# Reviewing an antibody Fv against a Sedimenticola zinc-finger protein

The site on this zinc-finger domain-containing protein from Sedimenticola posed a mixed chemical problem. Its loops and short strands put basic and acidic side chains close to prolines, leucines and exposed backbone. A binder had to cover the nonpolar parts while finding partners for any polar groups it removed from water.

Target sequence: MTQPETQIEAPSKTVVTVTKADLPLTCPRADDPTTGLHPRVAIPLKNPGDEASCRYCRTRYRLVE

Starting Fv: VH: EVQLVESGGGLVQPGGSLRLSCAASGFTFSNDDMNWVRQAPGKGLEWVGQIIKGADGDTTHYAESVKGRFTISRDDSKNSLYLQMNSLKTEDTAVYYCARESTINGVGLDYWGQGTTVTVSS VL: DIVMTQTPLSLSVTPGQPASISCKSSQSLLSKFGFTELNWVLQKPGQSPQRLIYEASNRASGVPDRFSGSGSGTDFTLKISRVEAEDVGVYYCMQTLKLRTFGQGTKLEIK

This is the structural model for those sequences.
């Protein structure tokens, strides 16, 4: 059973910073042990300053140079 | 500013085909999942389908009412989303909207185009 | 498929009075990550739809605070504390848990 809808703080205020070396980026990341929690999806980031969130777990990512 | 502009609507006979386009600007189109939504005259909104960025390429999903007849595709180099509609029926008559999936402020359709009208009639 | 059922389908409200719209889903919209996957969308006359509420209760940018969403599980409510003339239009709930499904819409009119 998942947690009650109000129990979890909104997605982390911390944005995961990534660089071009981390591309192509997925969620969960390739070596992340949480692979079974949701389908692995692309987190496409192209330009420095771009942000995106996972459509499932809401983890936020930002591309820096 | 974010803009989504649909085109390609028109009059077509039952059994015909039509291809809709959605031109995107003002954001990095290649980063975002996209949806098609339609609205029959005088009726409510009906989700048509989506194209999402999967780990192994784009993945599409469709409403049961259009599955097998409609195909969603995109061309990120042209900032364009497409809806290929085959075997059209009179019940496919609607205004068709493209909509961007939100990536930051919760999941949902945060920007919508102005729509293009498809009329399927004898 | 997740079916979304709205009530009422139409309402007329005197300006300045509250309005309340109900939306029920055929199954819980609580995700395994703890998010309630319910949006509210407004389509004003002659306009494209616009998002009002995401995750059941969070207002989208630029949406006045007289709009509020509440509910959990399968039962959701959109309230407008004091209806204004610009609020006329059709309100839809939309689930985002499994694909996307809209409710039938609720037409709000001023009387």
């Amino acid at each position: 059973m998942t947690q009650p809808e109000t129990q979890i703080e909104a997605p982390s205020k911390t944005v995961v910073t990534v660089t071009k070396a981390d591309l192509p980026l997925t969620c969960p990341r390739a070596d992340d042990p949480t692979t079974g929690l949701h389908p692995r999806v692309a987190i496409p980031l192209k330009n420095p300053g771009d942000e995106a969130s996972c459509r499932y777990c809401r983890t936020r990512y930002r591309l820096v140079e | 500013e974010v803009q989504l502009v649909e085109s390609g609507g028109g009059l077509v006979q039952p059994g015909g085909s039509l291809r809709l386009s959605c031109a995107a600007s003002g954001f990095t189109f290649s980063n975002d999942d996209m949806n098609w939504v339609r609205q029959a005259p005088g009726k409510g909104l009906e989700w048509v389908g989506q194209i999402i960025k999967g780990a192994d390429g784009d993945t599409t999903h469709y409403a049961e009412s259009v599955k097998g007849r409609f195909t969603i595709s995109r061309d990120d180099s042209k900032n364009s989303l497409y809806l290929q509609m085959n075997s059209l029926k009179t019940e496919d008559t609607a205004v068709y909207y493209c909509a961007r999936e939100s990536t930051i402020n919760g999941v949902g359709l945060d920007y919508w185009g102005q729509g293009t009208t498809v009329t399927v009639s004898s | 498929d997740i079916v979304m059922t709205q009530t009422p389908l139409s309402l007329s409200v005197t300006p300045g009075q509250p309005a309340s719209i109900s939306c029920k889903s055929s199954q819980s919209l609580l995700s395994k990550f703890g998010f309630t996957e319910l949006n509210w969308v407004l389509q004003k006359p002659g306009q494209s739809p616009q998002r009002l509420i995401y995750e059941a209760s969070n207002r989208a940018s630029g949406v006045p605070d007289r709009f509020s969403g509440s509910g959990s599980g399968t039962d959701f409510t959109l309230k407008i504390s004091r209806v204004e003339a610009e609020d006329v239009g059709v309100y839809y709930c939309m689930q985002t848990l499994k694909l996307r499904t809209f409710g039938q819409g609720t037409k709000l009119e001023i009387k």

Residues are numbered sequentially along each chain, without an antibody numbering scheme, and binder residues are marked VH or VL. Each mutant was built on and compared with the best design so far, called the template. Every structure and binding effect described here was computed, and none was measured.

## 1. VH D33W

VH D33, in CDR-H1, formed a salt bridge with target R55. With tryptophan there, the predicted interface was about as good as that of the template, which was retained.

The indole lay against target V41, R55 and Y56, while VH I52, VH I104 and VL K32 each lost a contact. The added surface probably just offset those losses and the missing salt bridge.

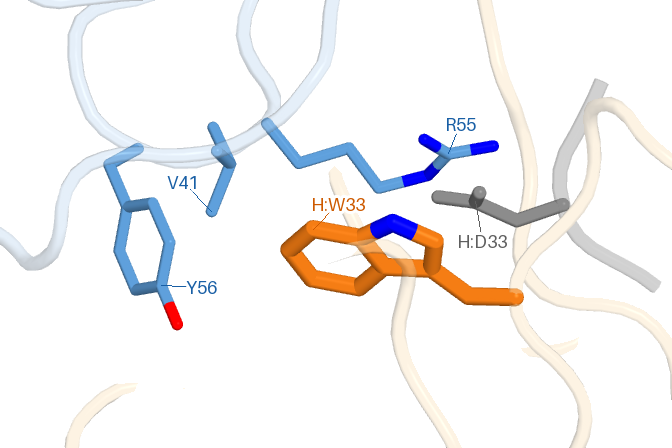
VH D33W with target V41, R55 and Y56, showing the old side chain in gray, the new one in orange and the target residues in blue. Only one of the repeated predictions is pictured each time, with dashes for its possible hydrogen bonds; some don't hold up in repeat predictions, and the text doesn't count them.

## 2. VL E55Y

VL E55, in CDR-L2, was one of two glutamates paired with target R58. Changing it to tyrosine read as a loss in predicted affinity.

The mutant could not be placed reliably on the target, so its contacts were unknown. Removing a negative charge beside the arginine was the likeliest cause.

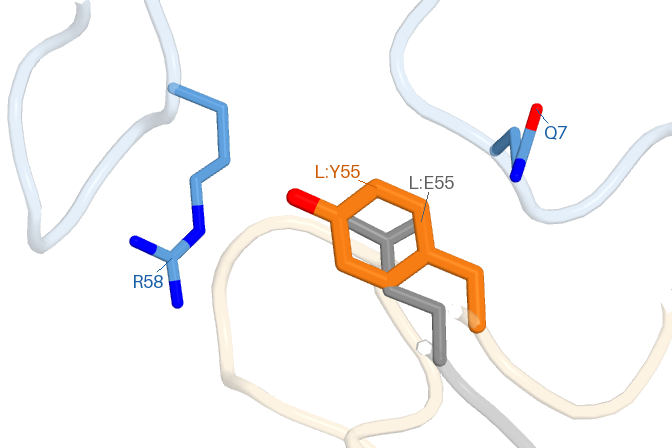
VL E55Y with target Q7 and R58.

## 3. VL F35K

VL F35, in CDR-L1, rested against target P11 and R58. Following the change to lysine, the modelled complex showed impaired binding.

No dependable binding geometry emerged. Lysine gave up the flat aromatic face and would have put a positive charge near target R58, and either effect could have been responsible.

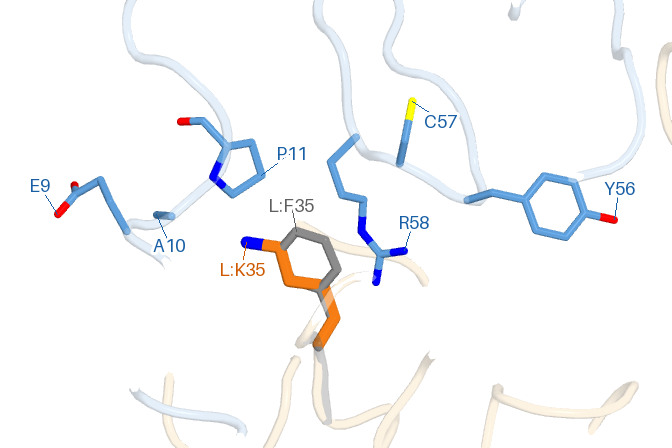
VL F35K laid onto the template's pose, with target P11, Y56, C57 and R58 among the residues drawn.

## 4. VH A55V/VH V107N/VL K32R

VH A55, in CDR-H2, touched target R40 and shared a backbone hydrogen bond with it. VH V107, in CDR-H3, lay against target R55 and R58, and VL K32, in CDR-L1, hydrogen-bonded to the backbone of target L37. Introduced together, the three changes were a predicted improvement, and this mutant became the template.

VH V55 now met target A42, VH N107 bonded to the backbone of target R55, and VL R32 reached the backbones of both target G36 and L37. VH T28 and N31 also gained contacts at target L45 and K46. VH K53 lost a backbone bond to target A42, and VL R100 no longer sat near the like charge of target R55. Better pairing with the target's backbone plausibly helped, but no single change could be credited.

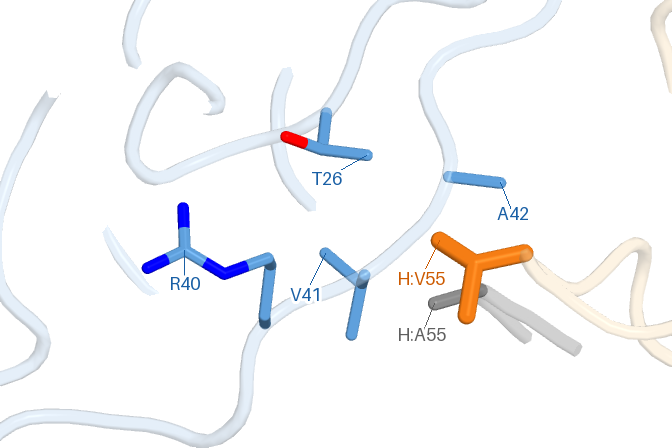
VH A55V with target T26, R40, V41 and A42.

## 5. VH D32Y/VH T103S

VH D32, in CDR-H1, had no consistent contact with the target, while VH T103, in CDR-H3, paired backbone to backbone with target S53. With both changes in place, the computed verdict was improvement, and both were carried forward.

VH Y32 likewise found no lasting partner. VH S103 kept the pairing and added a bond from its backbone to the side chain of target S53. Threonine had made that bond in the starting design too, so the contacts did not clearly explain the gain or assign it to either change.

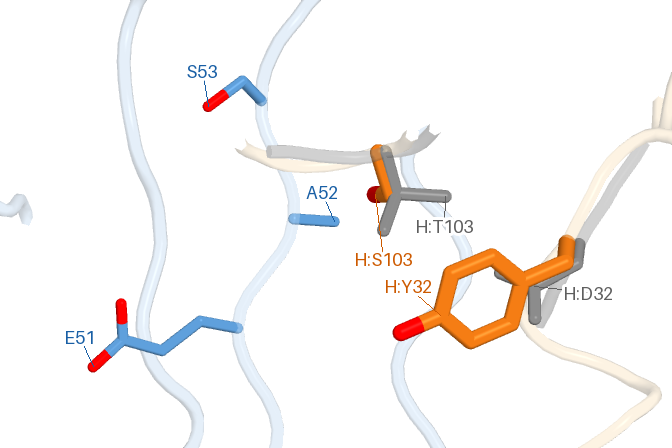
VH D32Y/VH T103S with target E51, A52 and S53.

## 6. VH G54K

VH G54, in CDR-H2, only grazed target A42. The predicted interface for the lysine mutant was far worse than that of the template.

The lysine made no stable contact, and the Fv shifted on the target. VH D56 gained bonds to target A42 and R55, but VH K53 came near that same positive arginine, and CDR-H1 lost contacts with target L45, K46 and N47. The loop may have depended on glycine's small size or backbone freedom.

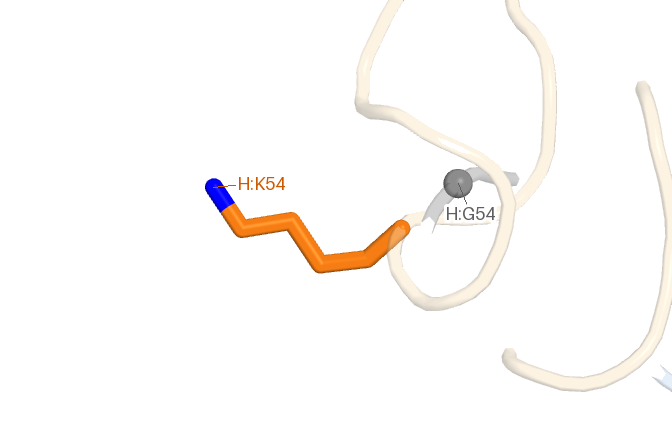
VH G54K, with the template laid onto the mutant's pose.

## 7. VH K53I/VH G106Y/VL F33I

VH K53, in CDR-H2, lay against target P44, and VH G106, in CDR-H3, brushed target R58. VL F33, in CDR-L1, nestled among target L37, H38, Y56 and C57. The combination read as a large loss in predicted affinity.

The complex was too uncertain to yield contacts. Removing a well-surrounded aromatic ring and crowding a glycine position were both plausible causes, but this mutant could not separate its three changes.

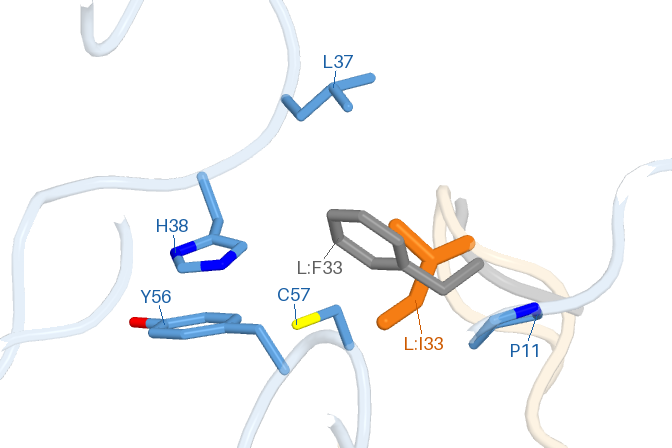
VL F33I laid onto the template's pose, with target P11, L37, H38, Y56 and C57.

## 8. VH N31K

VH N31, in CDR-H1, touched target P44 and L45 and hydrogen-bonded to target D50 and the backbone of target K46. After the change to lysine, the complex showed severely impaired binding in the model.

VH K31 kept only the proline contact, and VH T28 lost a hydrogen bond to target N47. A short amide, able to both donate and accept, apparently fitted here in a way that a long cation did not, even with an aspartate nearby.

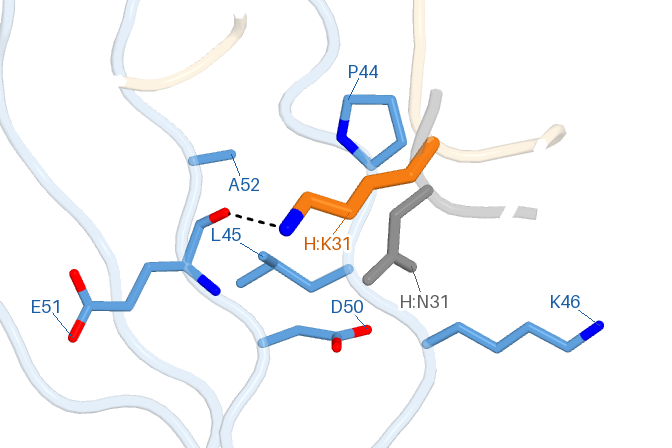
VH N31K with target P44, L45, K46, D50, E51 and A52.

## 9. VH K53I/VH S103Q/VH I104V

VH K53 contacted target P44. In CDR-H3, VH S103 bonded to target S53, and VH I104 covered target E51, A52 and R60. Introduced into the template, the set was neutral for predicted binding and was not adopted.

VH I53 and V104 kept their predecessors' partners. VH Q103 retained the backbone pairing with target S53, lost the bond to its side chain and touched target A52. The similar contacts suited the similar result, although opposing effects could have cancelled.

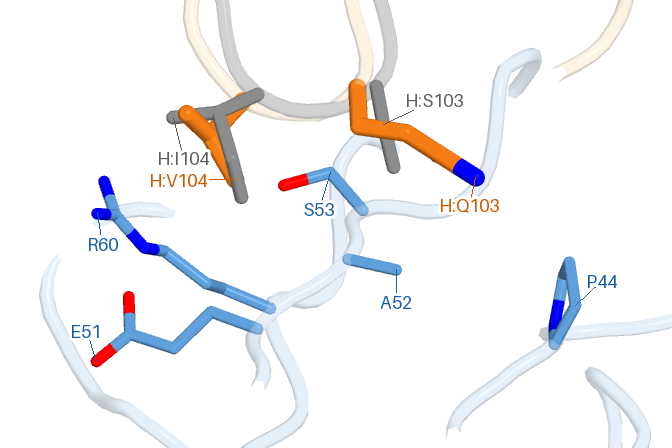
VH S103Q/VH I104V with target P44, E51, A52, S53 and R60.

## 10. VH N107I/VL E55K

VH N107 hydrogen-bonded to the backbone of target R55, and VL E55 formed a salt bridge with target R58. For this pair, the computed verdict was severe impairment.

No trustworthy placement was found. Isoleucine had no side-chain group for the hydrogen bond, and lysine would have turned attraction to the arginine into repulsion. Both probably mattered, in unknown proportions.

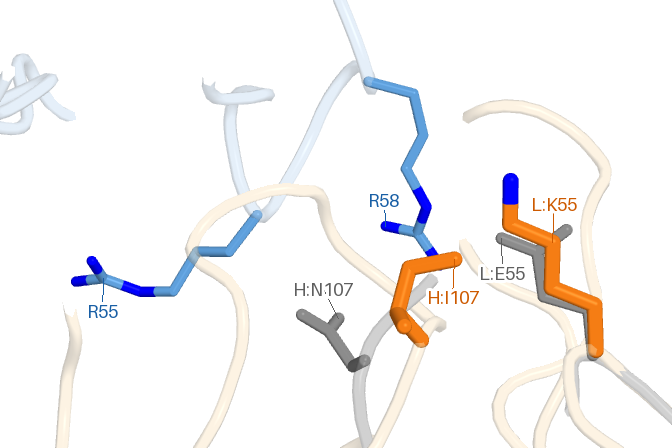
VH N107I/VL E55K laid onto the template's pose, with target R55 and R58.

## 11. VH K53I

VH K53, which leaned on target P44, was changed to isoleucine on its own. The predicted interface was better than that of the template, and the mutant took its place.

VH I53 touched the same proline. A branched hydrocarbon probably suited that nonpolar ring better than a flexible, charged lysine. This suggested that the accompanying changes had caused the loss in mutant 7 and masked a benefit in mutant 9.

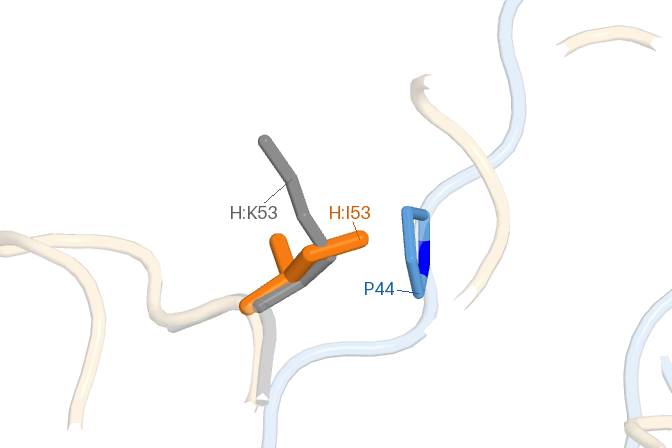
VH K53I with target P44.

## 12. VL R32I

VL R32 lay against target L37 and hydrogen-bonded to the backbones of target G36 and L37. Isoleucine probably made no real difference to predicted affinity, and arginine stayed.

VL I32 kept the leucine contact without the hydrogen bonds. Either those bonds were worth little, or better nonpolar packing made up for them.

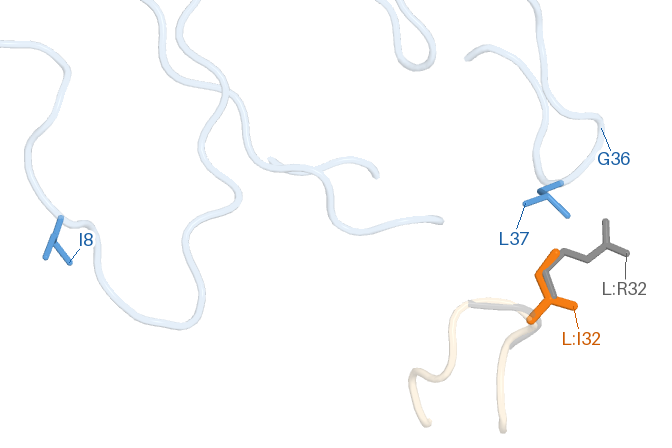
VL R32I with target I8, G36 and L37.

## 13. VH S30I

VH S30, in CDR-H1, made only glancing contact with target P44 and K46. Following the change to isoleucine, the modelled complex showed weaker binding.

VH I30 settled against target K46, and VH N31 picked up target P44. These added contacts did not explain the loss, though a bulky nonpolar group may have been costly at the edge of the interface.

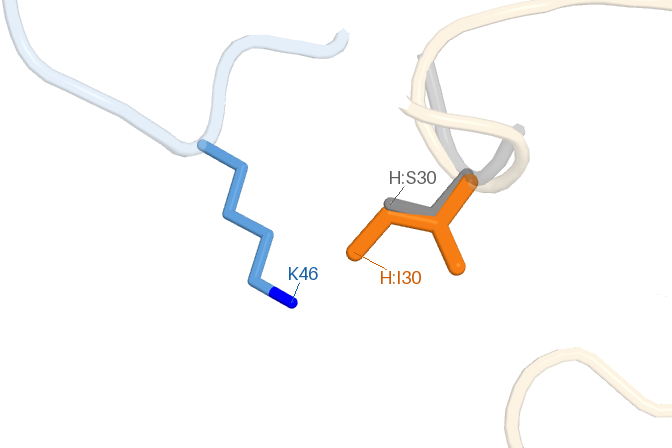
VH S30I with target K46.

## 14. VH I104E/VL E37W

VH I104 sat against target E51, A52 and R60, while VL E37, in CDR-L1, formed a salt bridge with target R58. Together, the changes were a major setback for predicted binding.

The mutant's position on the target was unresolved. Tryptophan removed a charge partner for target R58 and added bulk, while the new glutamate may have been repelled by target E51 despite the nearby target R60. Neither change was tested alone.

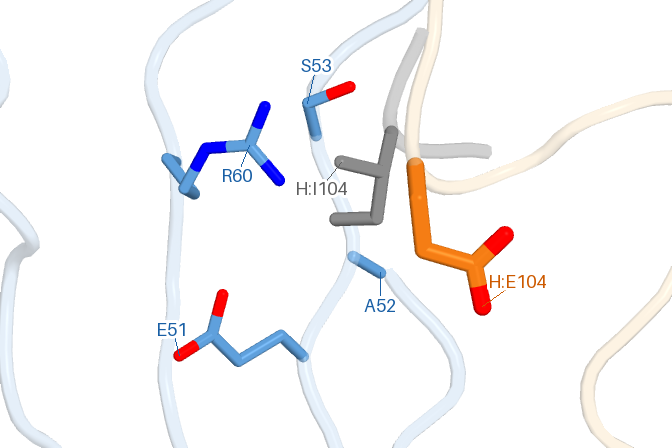
VH I104E with target E51, A52, S53 and R60.

## 15. VH S30T

VH S30, at the fringe of target P44 and K46, was changed to threonine. The computed verdict for binding was no change, and serine was kept.

VH T30 skimmed the same two residues. Set beside the isoleucine mutant, this suggested that the position tolerated branching if the side chain stayed small and polar.

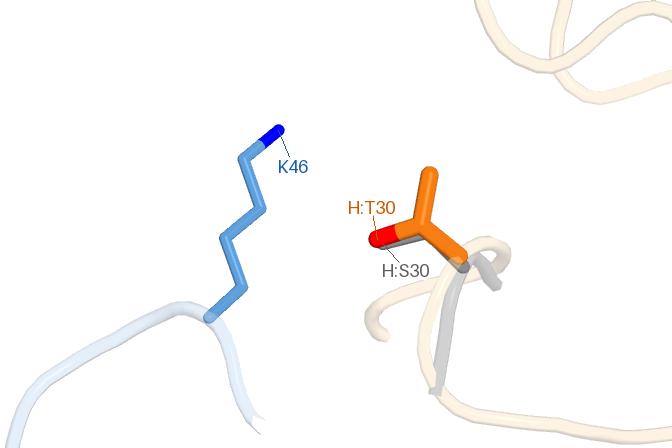
VH S30T with target K46.

## 16. VH N107G

VH N107 rested against target R55 and hydrogen-bonded to its backbone. With glycine there, the predicted interface fell far below that of the template.

VH G107 held no persistent contact. VH N31 lost its bond to target K46, VH I104 its contact with target R60, and VL R32 its bond to target G36. New contacts with target P44 and E51 did not compensate. The asparagine probably helped seat the wider interface, and glycine may also have loosened CDR-H3.

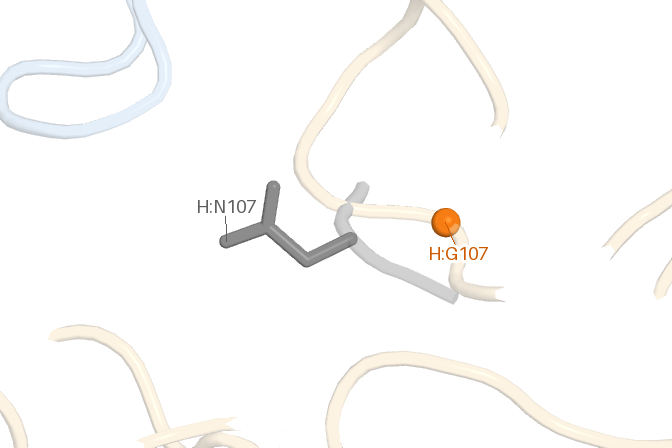
VH N107G, with the template laid onto the mutant's pose.

## 17. VH G54V

VH G54 lay just within reach of target A42. Changing it to valine read as a loss in predicted affinity.

Valine made the same marginal contact, so the contacts offered no explanation. Since lysine had also been unfavorable, the loop's own conformation probably favored glycine.

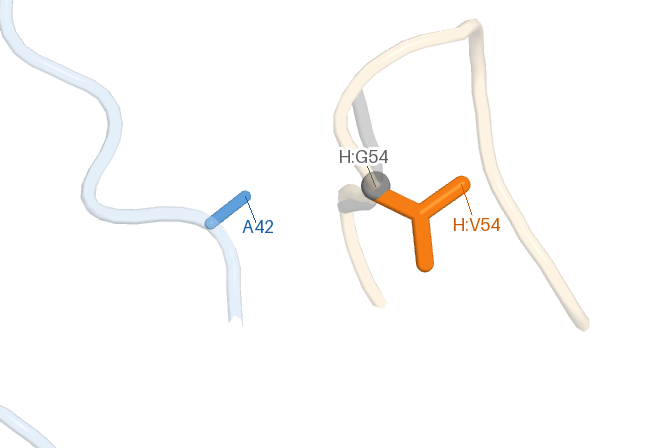
VH G54V with target A42.

## 18. VH D33E/VH S103T/VH N107H

In this template, VH D33 scarcely reached target R55. VH S103 touched target A52 and paired with the backbone of target S53, and VH N107 held the backbone of target R55. Following the three changes, the modelled complex showed greatly impaired binding.

VH E33 formed a salt bridge with target R55, VH T103 added a bond to target S53, and VH H107 kept the backbone bond while also touching target R58. VH V55 gained target V41, and VH I104 lost target R60. These mostly favorable-looking contacts did not account for the result. Strain from three larger side chains was one possibility.

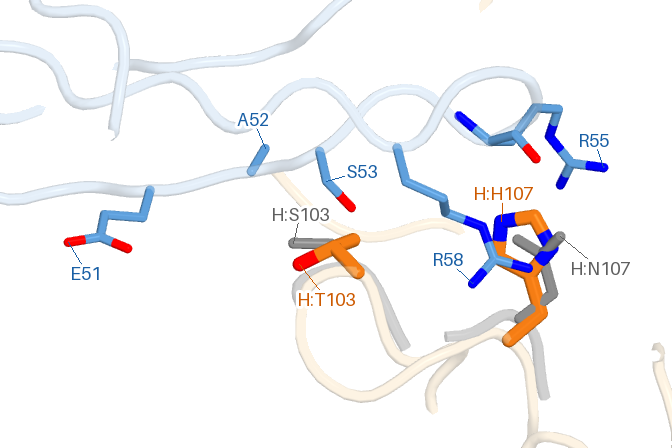
VH S103T/VH N107H with target E51, A52, S53, R55 and R58.

## The resulting design and the target's preferences

The best design was mutant 11, which carried VH D32Y/VH K53I/VH A55V/VH T103S/VH V107N/VL K32R. It was predicted to bind far better than the starting Fv, and its interface was modelled with confidence.

Final sequence: VH: EVQLVESGGGLVQPGGSLRLSCAASGFTFSNYDMNWVRQAPGKGLEWVGQIIIGVDGDTTHYAESVKGRFTISRDDSKNSLYLQMNSLKTEDTAVYYCARESSINGNGLDYWGQGTTVTVSS VL: DIVMTQTPLSLSVTPGQPASISCKSSQSLLSRFGFTELNWVLQKPGQSPQRLIYEASNRASGVPDRFSGSGSGTDFTLKISRVEAEDVGVYYCMQTLKLRTFGQGTKLEIK

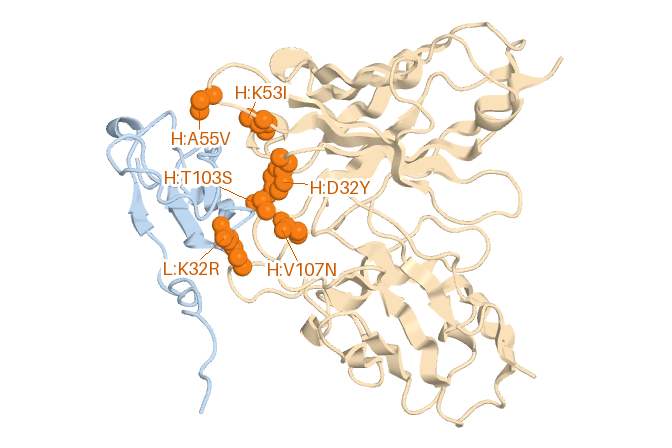
The whole final complex, with the target in pale blue, the binder in pale orange and the side chains that differ from the start as orange spheres.

On VL, the predictions favored glutamates at positions 37 and 55 to pair with target R58. They also favored aromatic rings at VL 33, against target L37, H38, Y56 and C57, and at VL 35, against target C57 and R58. Single changes supported this for VL 35 and 55, whereas VL 33 and 37 were altered only in combinations. VL 32 accepted either arginine or isoleucine beside target L37.

On VH, they favored asparagines at positions 31 and 107, where short amides reached the backbones of target K46 and R55. Branched nonpolar residues suited VH 53 over target P44 and, on less direct evidence, VH 55 over target P24 and A42 and VH 104 over target E51, A52 and R60. VH 103 paired with target S53 through its backbone with every side chain tried.

The predictions disfavored removing the acids around target R58, placing lysine at VH 31 or VL 35, replacing glycine at VH 54, and putting a bulky nonpolar residue at VH 30. Extra contacts alone did not ensure better predicted binding. The favored binder offered acids to target R58, compact amides to the exposed backbone and hydrocarbon to the nonpolar patches.